# An antibody against a Streptomyces peptidoglycan binding-like domain

A lysine on one of the target's helices offers a positive charge to a cluster of antibody aspartates. The target is a Streptomyces peptidoglycan binding-like domain-containing protein, possibly just one domain of it, and the binder is an antibody Fv. All structures and effects here come from a prediction model and may not reflect real binding.

Target sequence: MLRLGDDDPEVLELQLRLNQLGFYYGDFDQNFDDQVEEAVIAFQKKRDIPEEKEKRGVYGFVTRTQLESETKEP

Starting design: VH: DVKLQESGGGLVQPGGSLKLSCAASGFTFSSYFMSWVRQTPEKRLEWVAYIDDDGSIIYYPDTVKGRFTISRDNAKNTLYLQMNSLKEDTAMYYCARHDPEDGDNLILDVWGAGTTVTVSS VL: DIQMTQSPSSLSASLGGKVTITCKASQDIFNFLAWYQHKPGKGPRLLIHYASTLQPGIPSRFSGSGSGRDYSFSISNLEPEDIATYYCLQLLLPLTFGGGTKLEIK

The two are predicted to dock like this:
């Protein structure tokens, strides 16, 4: 589970996957900043991921499963 | 056959406006991300606008941001580029389709033949 | 923005020969790179995506390789129809192209 403030190699993968769908074009730096959070929120909303299944702006199992099904592993 | 055909190019004065169109056929247009790319007189290729399948995600490089507007009409299978405040924008403008192949929607797999915009007094 | 430095800007080669074109990115682009052929009066033609994957219908004499910041594109057994300008494109937003390589056959 990744969220605002995290600095993790998995954030780099998240940034690259969000970029492939056009949700993110900030820095590719492993930092879960406000721009990454906004991109995660936009993706969750566009895919109709219910907020009761996963909080907006948090990259957990539900959001990860959806994003990985649509993107190329970097 | 997948085809993209641009139109609406022409001669325009500095500070003027022009709207380009791109007619799509042979594929389900509403399922594809689209871009405009231009080739300058120096033969450089420059990406100028991106739009996702339903128009909810749009990106511009800084060189055209605030002056150009990409849009689409999925019912008419048509992509648009509104260009305002024209200046150093003389180029051949291409409509291009992003590849629907699973896992990478940014590859430009099909391009039109282009339409020429000339900004000159 | 990621800058792509493409080399050489032009080259001349003999029929049946082999040429290699390079693109260097200003940062890692994680193999998100495509190669295009552009002939006058036509739109660019996609040859290779993801650095090395040949598009369906593209002859196997075209190839790509590389990783990180450094990518190469080669044409073997050059034919007259290979006269064109070639471009790389990196696919991290905002999208940026290399400066192009004009290929002539002598």
């Amino acid at each position: 589970m990744l969220r605002l403030g995290d600095d993790d190699p998995e954030v780099l993968e998240l940034q690259l996957r969000l970029n492939q769908l056009g949700f993110y074009y900030g820095d590719f730096d492993q930092n879960f900043d406000d721009q990454v959070e906004e991109a995660v929120i936009a993706f969750q909303k566009k895919r109709d991921i219910p907020e009761e299944k996963e909080k907006r702006g948090v990259y957990g199992f539900v959001t990860r499963t959806q994003l990985e099904s649509e993107t190329k592993e970097p | 056959d997948v085809k993209l055909q641009e139109s609406g190019g022409g001669l325009v004065q500095p500070g003027g406006s022009l709207k380009l169109s791109c007619a799509a056929s042979g594929f389900t247009f509403s399922s594809y991300f689209m871009s405009w790319v231009r080739q300058t007189p120096e033969k450089r290729l420059e990406w100028v606008a991106y739009i996702d399948d339903d128009g909810s995600i749009i990106y511009y490089p800084d060189t055209v941001k605030g002056r150009f507007t990409i849009s689409r009409d999925n019912a008419k299978n048509t992509l648009y580029l509104q260009m305002n405040s024209l200046k150093e924008d003389t180029a051949m403008y291409y409509c291009a389709r992003h590849d629907p192949e699973d896992g990478d929607n940014l590859i430009l797999d099909v391009w039109g033949a282009g339409t020429t915009v000339t900004v000159s007094s | 923005d990621i800058q792509m430095t493409q080399s050489p800007s032009s080259l001349s080669a003999s029929l049946g020969g082999k040429v290699t074109i390079t693109c260097k990115a200003s940062q890692d682009i994680f193999n998100f790179l495509a190669w295009y052929q552009h002939k006058p009066g036509k739109g660019p033609r996609l040859l290779i995506h993801y650095a090395s994957t040949l598009q369906p219908g593209i002859p196997s004499r075209f190839s790509g390789s590389g990783s990180g910041r450094d990518y190469s594109f080669s044409i073997s057994n050059l034919e007259p129809e290979d006269i064109a300008t070639y471009y790389c494109l990196q696919l991290l937003l905002p999208l940026t192209f290399g400066g192009g390589t004009k290929l002539e056959i002598k």

H: and L: mark the antibody's heavy and light chains, each numbered sequentially, and unprefixed residues are the target's. Each trial is built on, and compared with, the best design so far.

## Lys46 and the CDR-L3 surface

Trial 1. H:Phe33 packs on Leu21, H:Asp54 forms a salt bridge with Lys46, and L:Leu92 rests on Leu16 and Phe28. Suppose H:Phe33→Leu, H:Asp54→Tyr and L:Leu92→Phe were present: would binding be poorer?

Prediction: Yes, much poorer. L:Phe92 adds contact with Asn19, but both new heavy-chain residues only graze the target, and H:Ser56 loses its hydrogen bond to Lys46. The lost charge pairing may contribute, though the mutations cannot be separated.

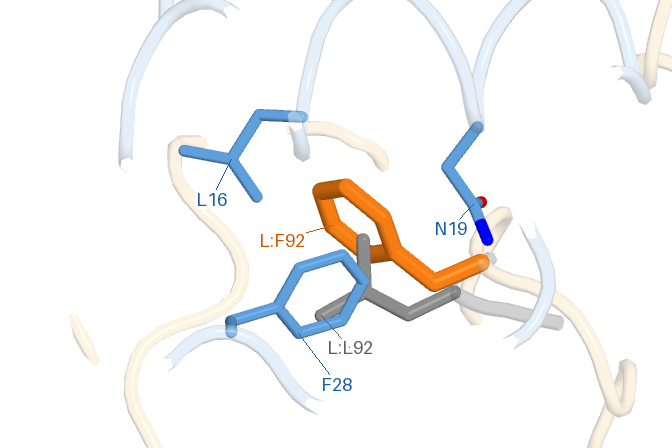
L:Leu92→Phe beside Leu16, Asn19 and Phe28, with the old side chain gray, the new one orange and target residues blue. In every panel, a dashed line is a polar contact in that particular model; the text follows the consensus of the predictions, so the two can differ.

Trial 2. L:Leu93 bonds to Asn19 through its backbone and packs on Gly22 and Tyr25, while H:Leu108 and L:Leu95 make no steady contact. Do H:Leu108→Phe, L:Leu93→Arg and L:Leu95→Tyr help or harm binding?

Prediction: They harm it. L:Arg93 keeps the Asn19 bond and adds one to Gln20's backbone, while neither new ring engages the target. The contacts do not explain the decline.

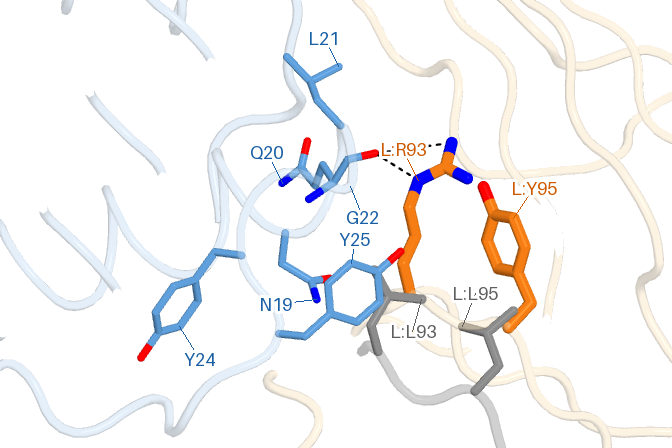
L:Leu93→Arg and L:Leu95→Tyr near Asn19, Gln20 and Tyr25.

Trial 3. H:Ser56 hydrogen-bonds to Lys46. Does H:Ser56→Gln tend to improve or spoil binding?

Prediction: It seems to do neither, and the starting design stays. The glutamine makes no steady contact, suggesting that this bond is dispensable while neighbouring aspartates serve the lysine.

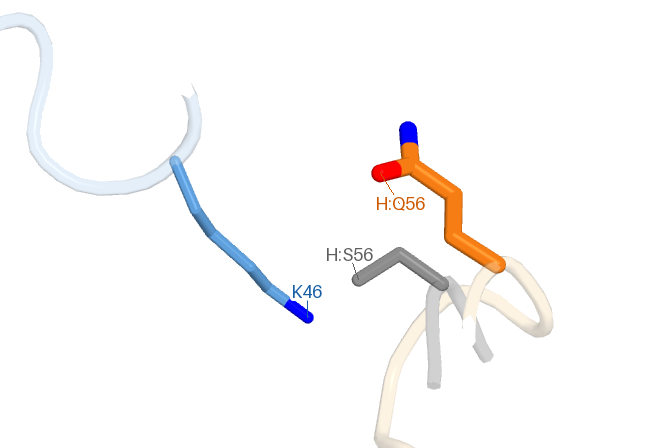
H:Ser56→Gln near Lys46.

## The Lys72 loop and Gln20

Trial 4. H:Gly103, in CDR-H3, makes a backbone-to-backbone hydrogen bond with Lys72. Is H:Gly103→Tyr likely to gain or lose affinity?

Prediction: Likely to gain, and the mutation is carried forward. The ring packs on Lys72 in place of the bond. L:Phe32 also reaches Lys72, and H:Asn105 bonds to Glu70's backbone. Lysine's long hydrocarbon stem probably suits an aromatic partner.

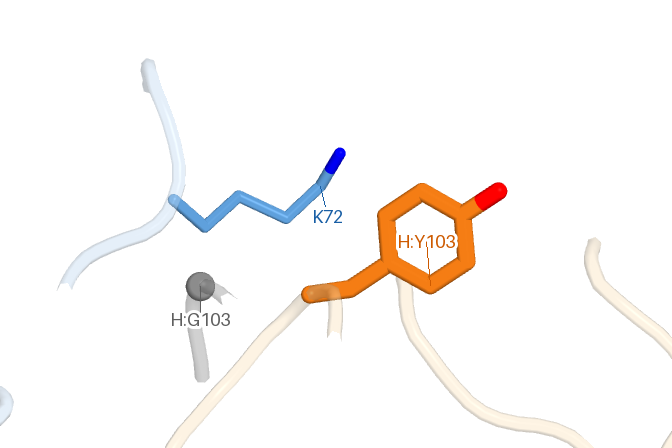
H:Gly103→Tyr beside Lys72, with the old binder laid onto the new pose.

Trial 5. L:Phe32, in CDR-L1, packs on Gln20, Lys72 and Pro74. Suppose L:Phe32→Met were present: would this be a poorer binder?

Prediction: Yes, far poorer. Methionine only brushes Asn19 and Gln20, and H:Tyr50 loses its contacts with Leu21 and Gly22. A broad, rigid ring probably bridges the helix and terminal loop better than a flexible chain.

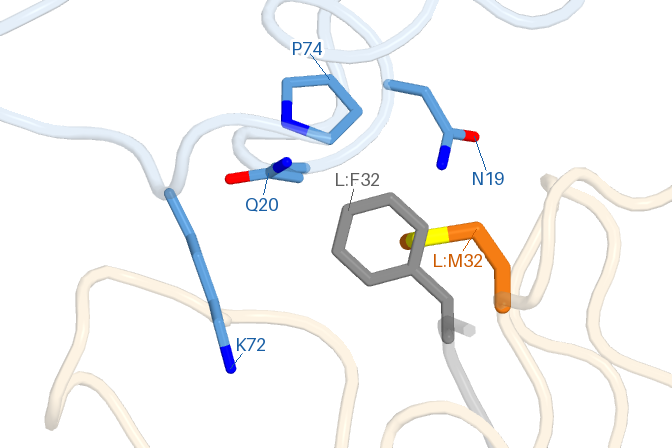
L:Phe32→Met among Asn19, Gln20, Lys72 and Pro74.

## Around Leu21 and Tyr25

Trial 6. H:Asp52 now only skims Lys46, H:Tyr59 bonds to Gly22's backbone and packs on Gly22 and Tyr25, and L:Phe32 lies as before. Do H:Asp52→Gln, H:Tyr59→Phe and L:Phe32→Ala help or harm?

Prediction: They harm binding greatly. H:Gln52 bonds to Gly22 and Lys46, but H:Phe59 keeps only Tyr25, and L:Ala32 has no steady contact. Given trial 5, the missing light-chain ring is a likely contributor.

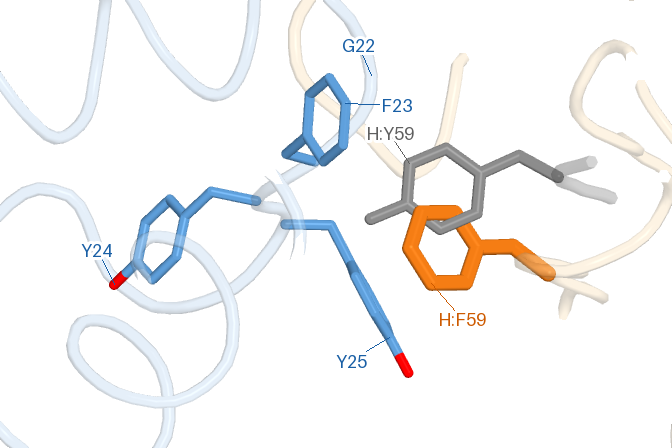
H:Tyr59→Phe beside the loop from Gly22 to Tyr25.

Trial 7. H:Phe33 packs on Leu21, and H:Asp104 grazes Lys72. Would H:Phe33→Val with H:Asp104→Asn improve or spoil binding?

Prediction: They tend to improve it, and both are kept. Neither new residue steadily touches the target, although L:Phe30 gains Pro74. The contacts leave the gain unexplained, but the heavy-chain ring on Leu21 appears unnecessary.

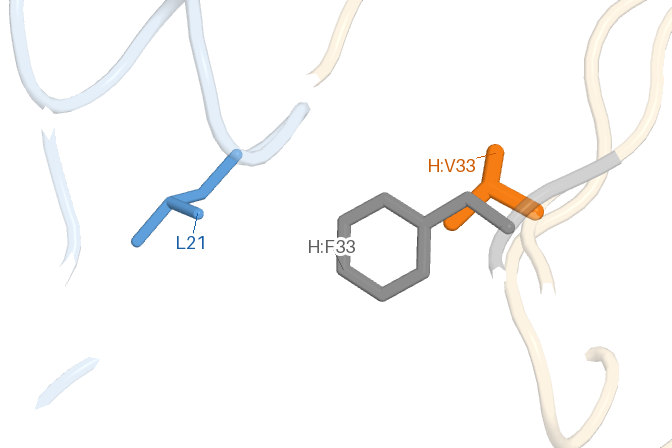
H:Phe33→Val near Leu21.

## From Ser69 to Glu73

Trial 8. H:Tyr59 packs on Tyr25. H:Asn105 touches Leu21 and bonds to Glu70's backbone, while L:Tyr50 packs on Lys72 and bonds to Glu73's backbone. Are H:Tyr59→Phe, H:Asn105→Tyr and L:Tyr50→His likely to gain or lose affinity?

Prediction: Likely to lose a great deal. H:Phe59 stays on Tyr25 and the other two pack on Lys72, but both hydrogen bonds disappear, as does the salt bridge from H:Asp53 to Lys46. Ring packing may not make up for these polar contacts.

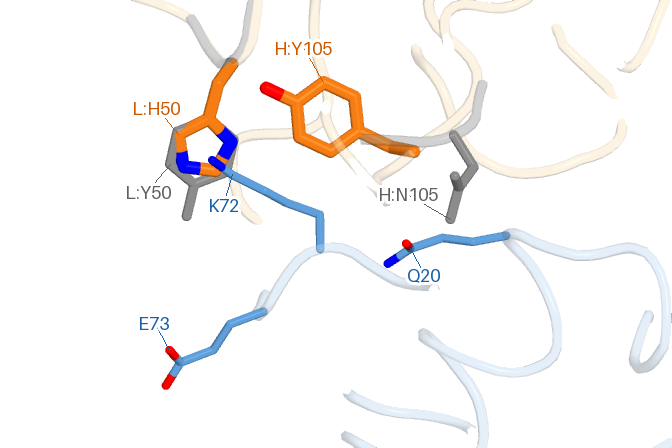
H:Asn105→Tyr and L:Tyr50→His near Gln20, Lys72 and Glu73, with the old binder laid onto the new pose.

Trial 9. H:Tyr103 now lies along Ser69 to Lys72, with a backbone bond to Lys72, and L:Leu93 contacts Asn19 and Tyr25. Suppose H:Tyr103→Gly and L:Leu93→Arg were present: would binding be poorer?

Prediction: Yes, poorer. The arginine adds bonds to the backbone of Asn19 and Gln20, but the glycine scarcely reaches Glu70 and Thr71. Undoing trial 4 plausibly accounts for some of the loss.

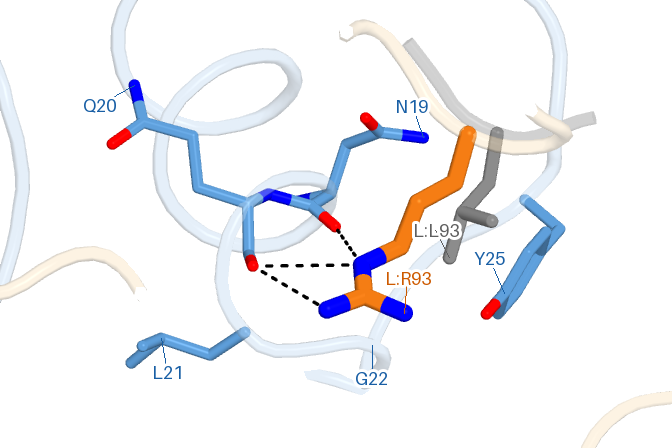
L:Leu93→Arg beside Asn19, Gln20, Gly22 and Tyr25.

Trial 10. H:Asp52 forms a salt bridge with Lys46, and H:Tyr103 covers Ser69 to Lys72. Do H:Asp52→Glu and H:Tyr103→Phe help or harm?

Prediction: They do considerable harm. H:Glu52 and H:Asp53 both fail to bridge to Lys46, and H:Phe103 retains only packing on Lys72. Both mutations look conservative, yet the acid's length, the tyrosine's hydroxyl or both may matter.

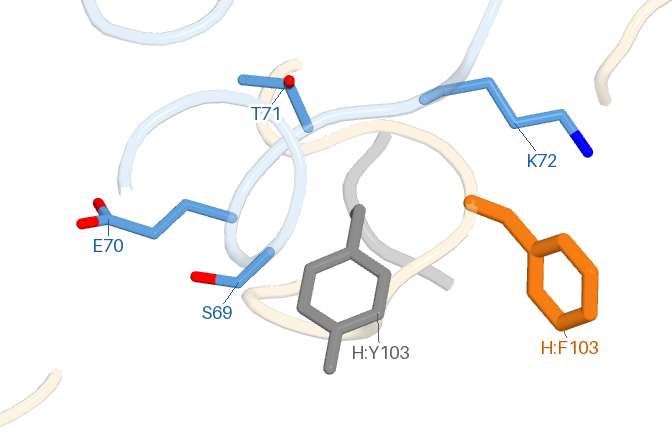
H:Tyr103→Phe beside Ser69, Glu70, Thr71 and Lys72.

## The Leu16 patch and its neighbours

Trial 11. L:Leu92 packs on Leu16 and Phe28. Does L:Leu92→Glu tend to improve or spoil binding?

Prediction: It tends to spoil it badly. The model cannot place this variant with confidence, so its contacts are unknown. Burying a charge against these hydrophobic residues is probably costly.

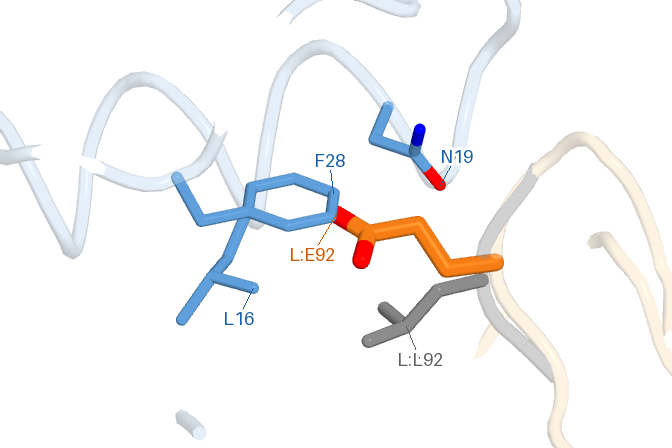
L:Leu92→Glu near Leu16, Asn19 and Phe28, with the variant laid onto the earlier design's pose.

Trial 12. H:Tyr103 covers Ser69 to Lys72, H:Leu106 packs on Gln20, and L:Leu91 has no steady contact. Are H:Tyr103→Lys, H:Leu106→Gln and L:Leu91→Lys likely to gain or lose affinity?

Prediction: Likely to lose. H:Lys103 keeps the backbone bond but stops packing on Lys72, H:Gln106 adds a bond to Gln20's backbone, and L:Lys91 finds no partner. Losing the ring or adding positive charge near Lys72 could contribute.

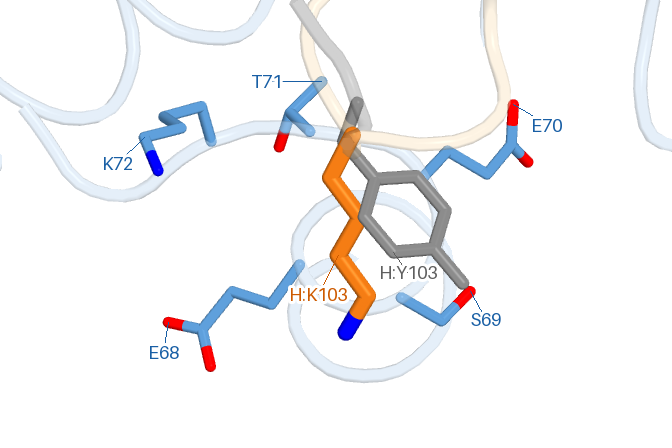
H:Tyr103→Lys beside the stretch from Glu68 to Lys72.

Trial 13. L:Phe30 packs on Leu12, Leu16 and Pro74, while H:Val33 and H:Pro100 make no steady contact. Suppose H:Val33→Ala, H:Pro100→Thr and L:Phe30→Tyr were present: would this be a poorer binder?

Prediction: No, a better one, and all three are carried forward. L:Tyr30 keeps only Leu16, and the other two remain out of contact. Elsewhere, H:Tyr59 gains bonds to the backbone of Phe23 and Tyr24. The binder may sit more favourably, but no single mutation can be credited.

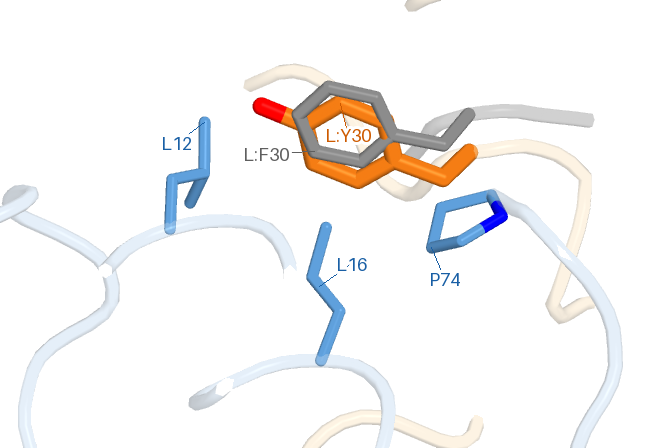
L:Phe30→Tyr near Leu12, Leu16 and Pro74.

## CDR-H3 and the Asn19–Tyr25 stretch

Trial 14. H:Asp102 grazes Leu21, Glu70 and Thr71, H:Leu106 packs on Asn19, and L:Phe32 packs on Gln20. Do H:Asp102→Arg, H:Leu106→Tyr and L:Phe32→Ser help or harm?

Prediction: They harm binding severely. No reliable pose emerges, so contacts cannot be read. The loss of L:Phe32 is again a suspect.

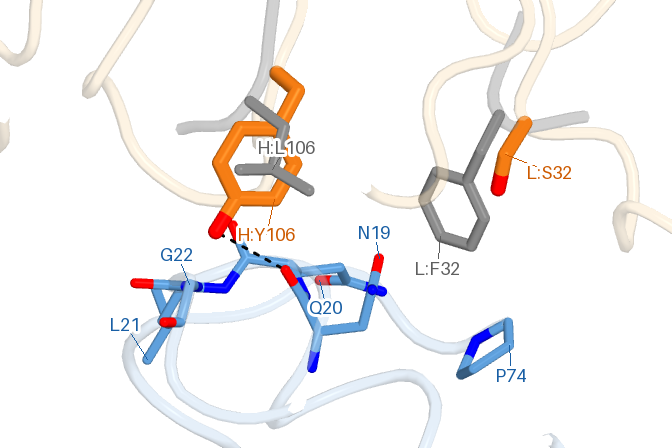
H:Leu106→Tyr and L:Phe32→Ser near Asn19, Gln20 and Pro74.

Trial 15. H:Asp102 only brushes Leu21, Glu70 and Thr71. Would H:Asp102→His improve or spoil binding?

Prediction: It seems to do neither, and is not kept. The histidine has no steady contact, though H:Tyr103 picks up Glu70. This position probably contributes little directly.

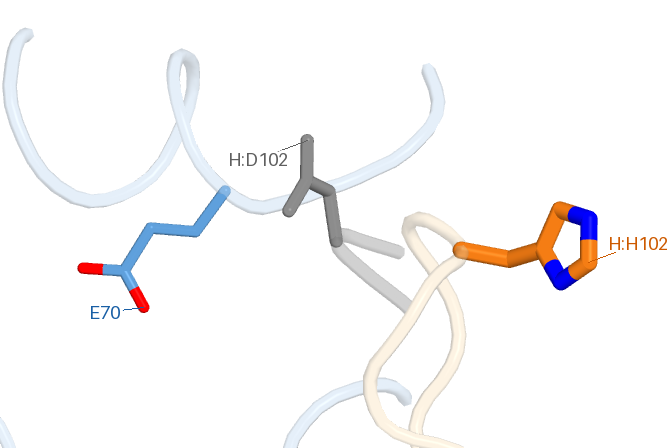
H:Asp102→His near Glu70.

Trial 16. H:Leu106 packs on Asn19. Is H:Leu106→Tyr by itself likely to gain or lose affinity?

Prediction: Likely to lose heavily. The tyrosine bonds to the backbone of Asn19, Gln20 and Leu21, but H:Tyr59 loses its hold on Gly22 and Phe23. The bulkier side chain may shift the binder, outweighing its new bonds.

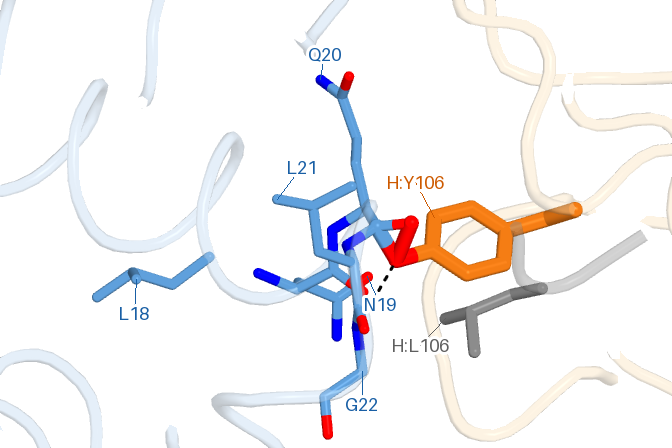
H:Leu106→Tyr beside Asn19, Gln20, Leu21 and Gly22.

Trial 17. H:Tyr50 grazes Leu21 and Gly22, L:Tyr30 packs on Leu16, and L:Leu93 contacts Asn19 and Tyr25. Suppose H:Tyr50→Lys, L:Tyr30→Thr and L:Leu93→Met were present: would binding be poorer?

Prediction: Yes, much poorer. L:Met93 preserves the leucine's contacts, but L:Thr30 trades Leu16 for Pro74, and H:Lys50 hardly touches the target. H:Trp47 leaves Tyr25 and H:Tyr59 leaves Gly22, so both patches may be weakened.

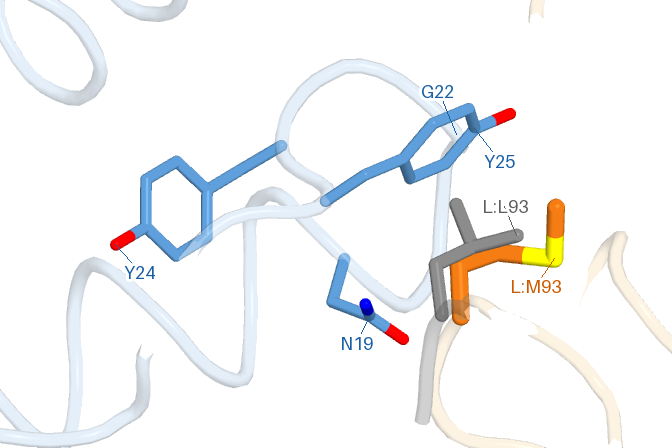
L:Leu93→Met beside Asn19, Gly22, Tyr24 and Tyr25.

## The resulting design

The best design overall comes from trial 13 and carries H:Phe33→Ala, H:Pro100→Thr, H:Gly103→Tyr, H:Asp104→Asn and L:Phe30→Tyr. It is predicted to bind far better than the start, with a confidently modelled interface.

Final design: VH: DVKLQESGGGLVQPGGSLKLSCAASGFTFSSYAMSWVRQTPEKRLEWVAYIDDDGSIIYYPDTVKGRFTISRDNAKNTLYLQMNSLKEDTAMYYCARHDTEDYNNLILDVWGAGTTVTVSS VL: DIQMTQSPSSLSASLGGKVTITCKASQDIYNFLAWYQHKPGKGPRLLIHYASTLQPGIPSRFSGSGSGRDYSFSISNLEPEDIATYYCLQLLLPLTFGGGTKLEIK

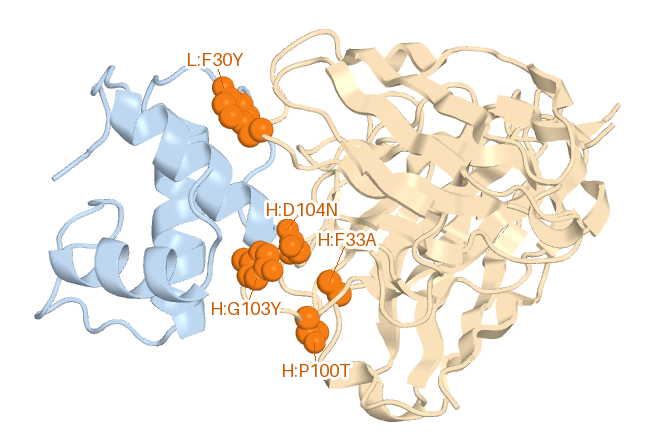
The whole complex, with the target pale blue, the binder pale orange and side chains that differ from the start as orange spheres.

## What this target wants

Single mutations give the clearest guidance. The predictions favor tyrosine at H:103 against Lys72, phenylalanine at L:32 on Gln20, hydrophobic leucine at L:92 on Leu16 and Phe28, and leucine over tyrosine at H:106 beside Asn19.

Combined mutations suggest, less firmly, keeping the short acids H:Asp52, H:Asp53 and H:Asp54 around Lys46, H:Tyr59 along the Gly22–Tyr25 loop, L:Tyr50 on Lys72, H:Asn105 on Leu21, L:Leu93 on Tyr25 and a ring at L:30 on Leu16. H:33 can be small, and H:56 and H:102 each tolerate the one substitution tried alone.

The predictions argue against placing charge on the Leu16 patch, removing the L:32 ring, and adding hydrogen bonds at the expense of the fit elsewhere.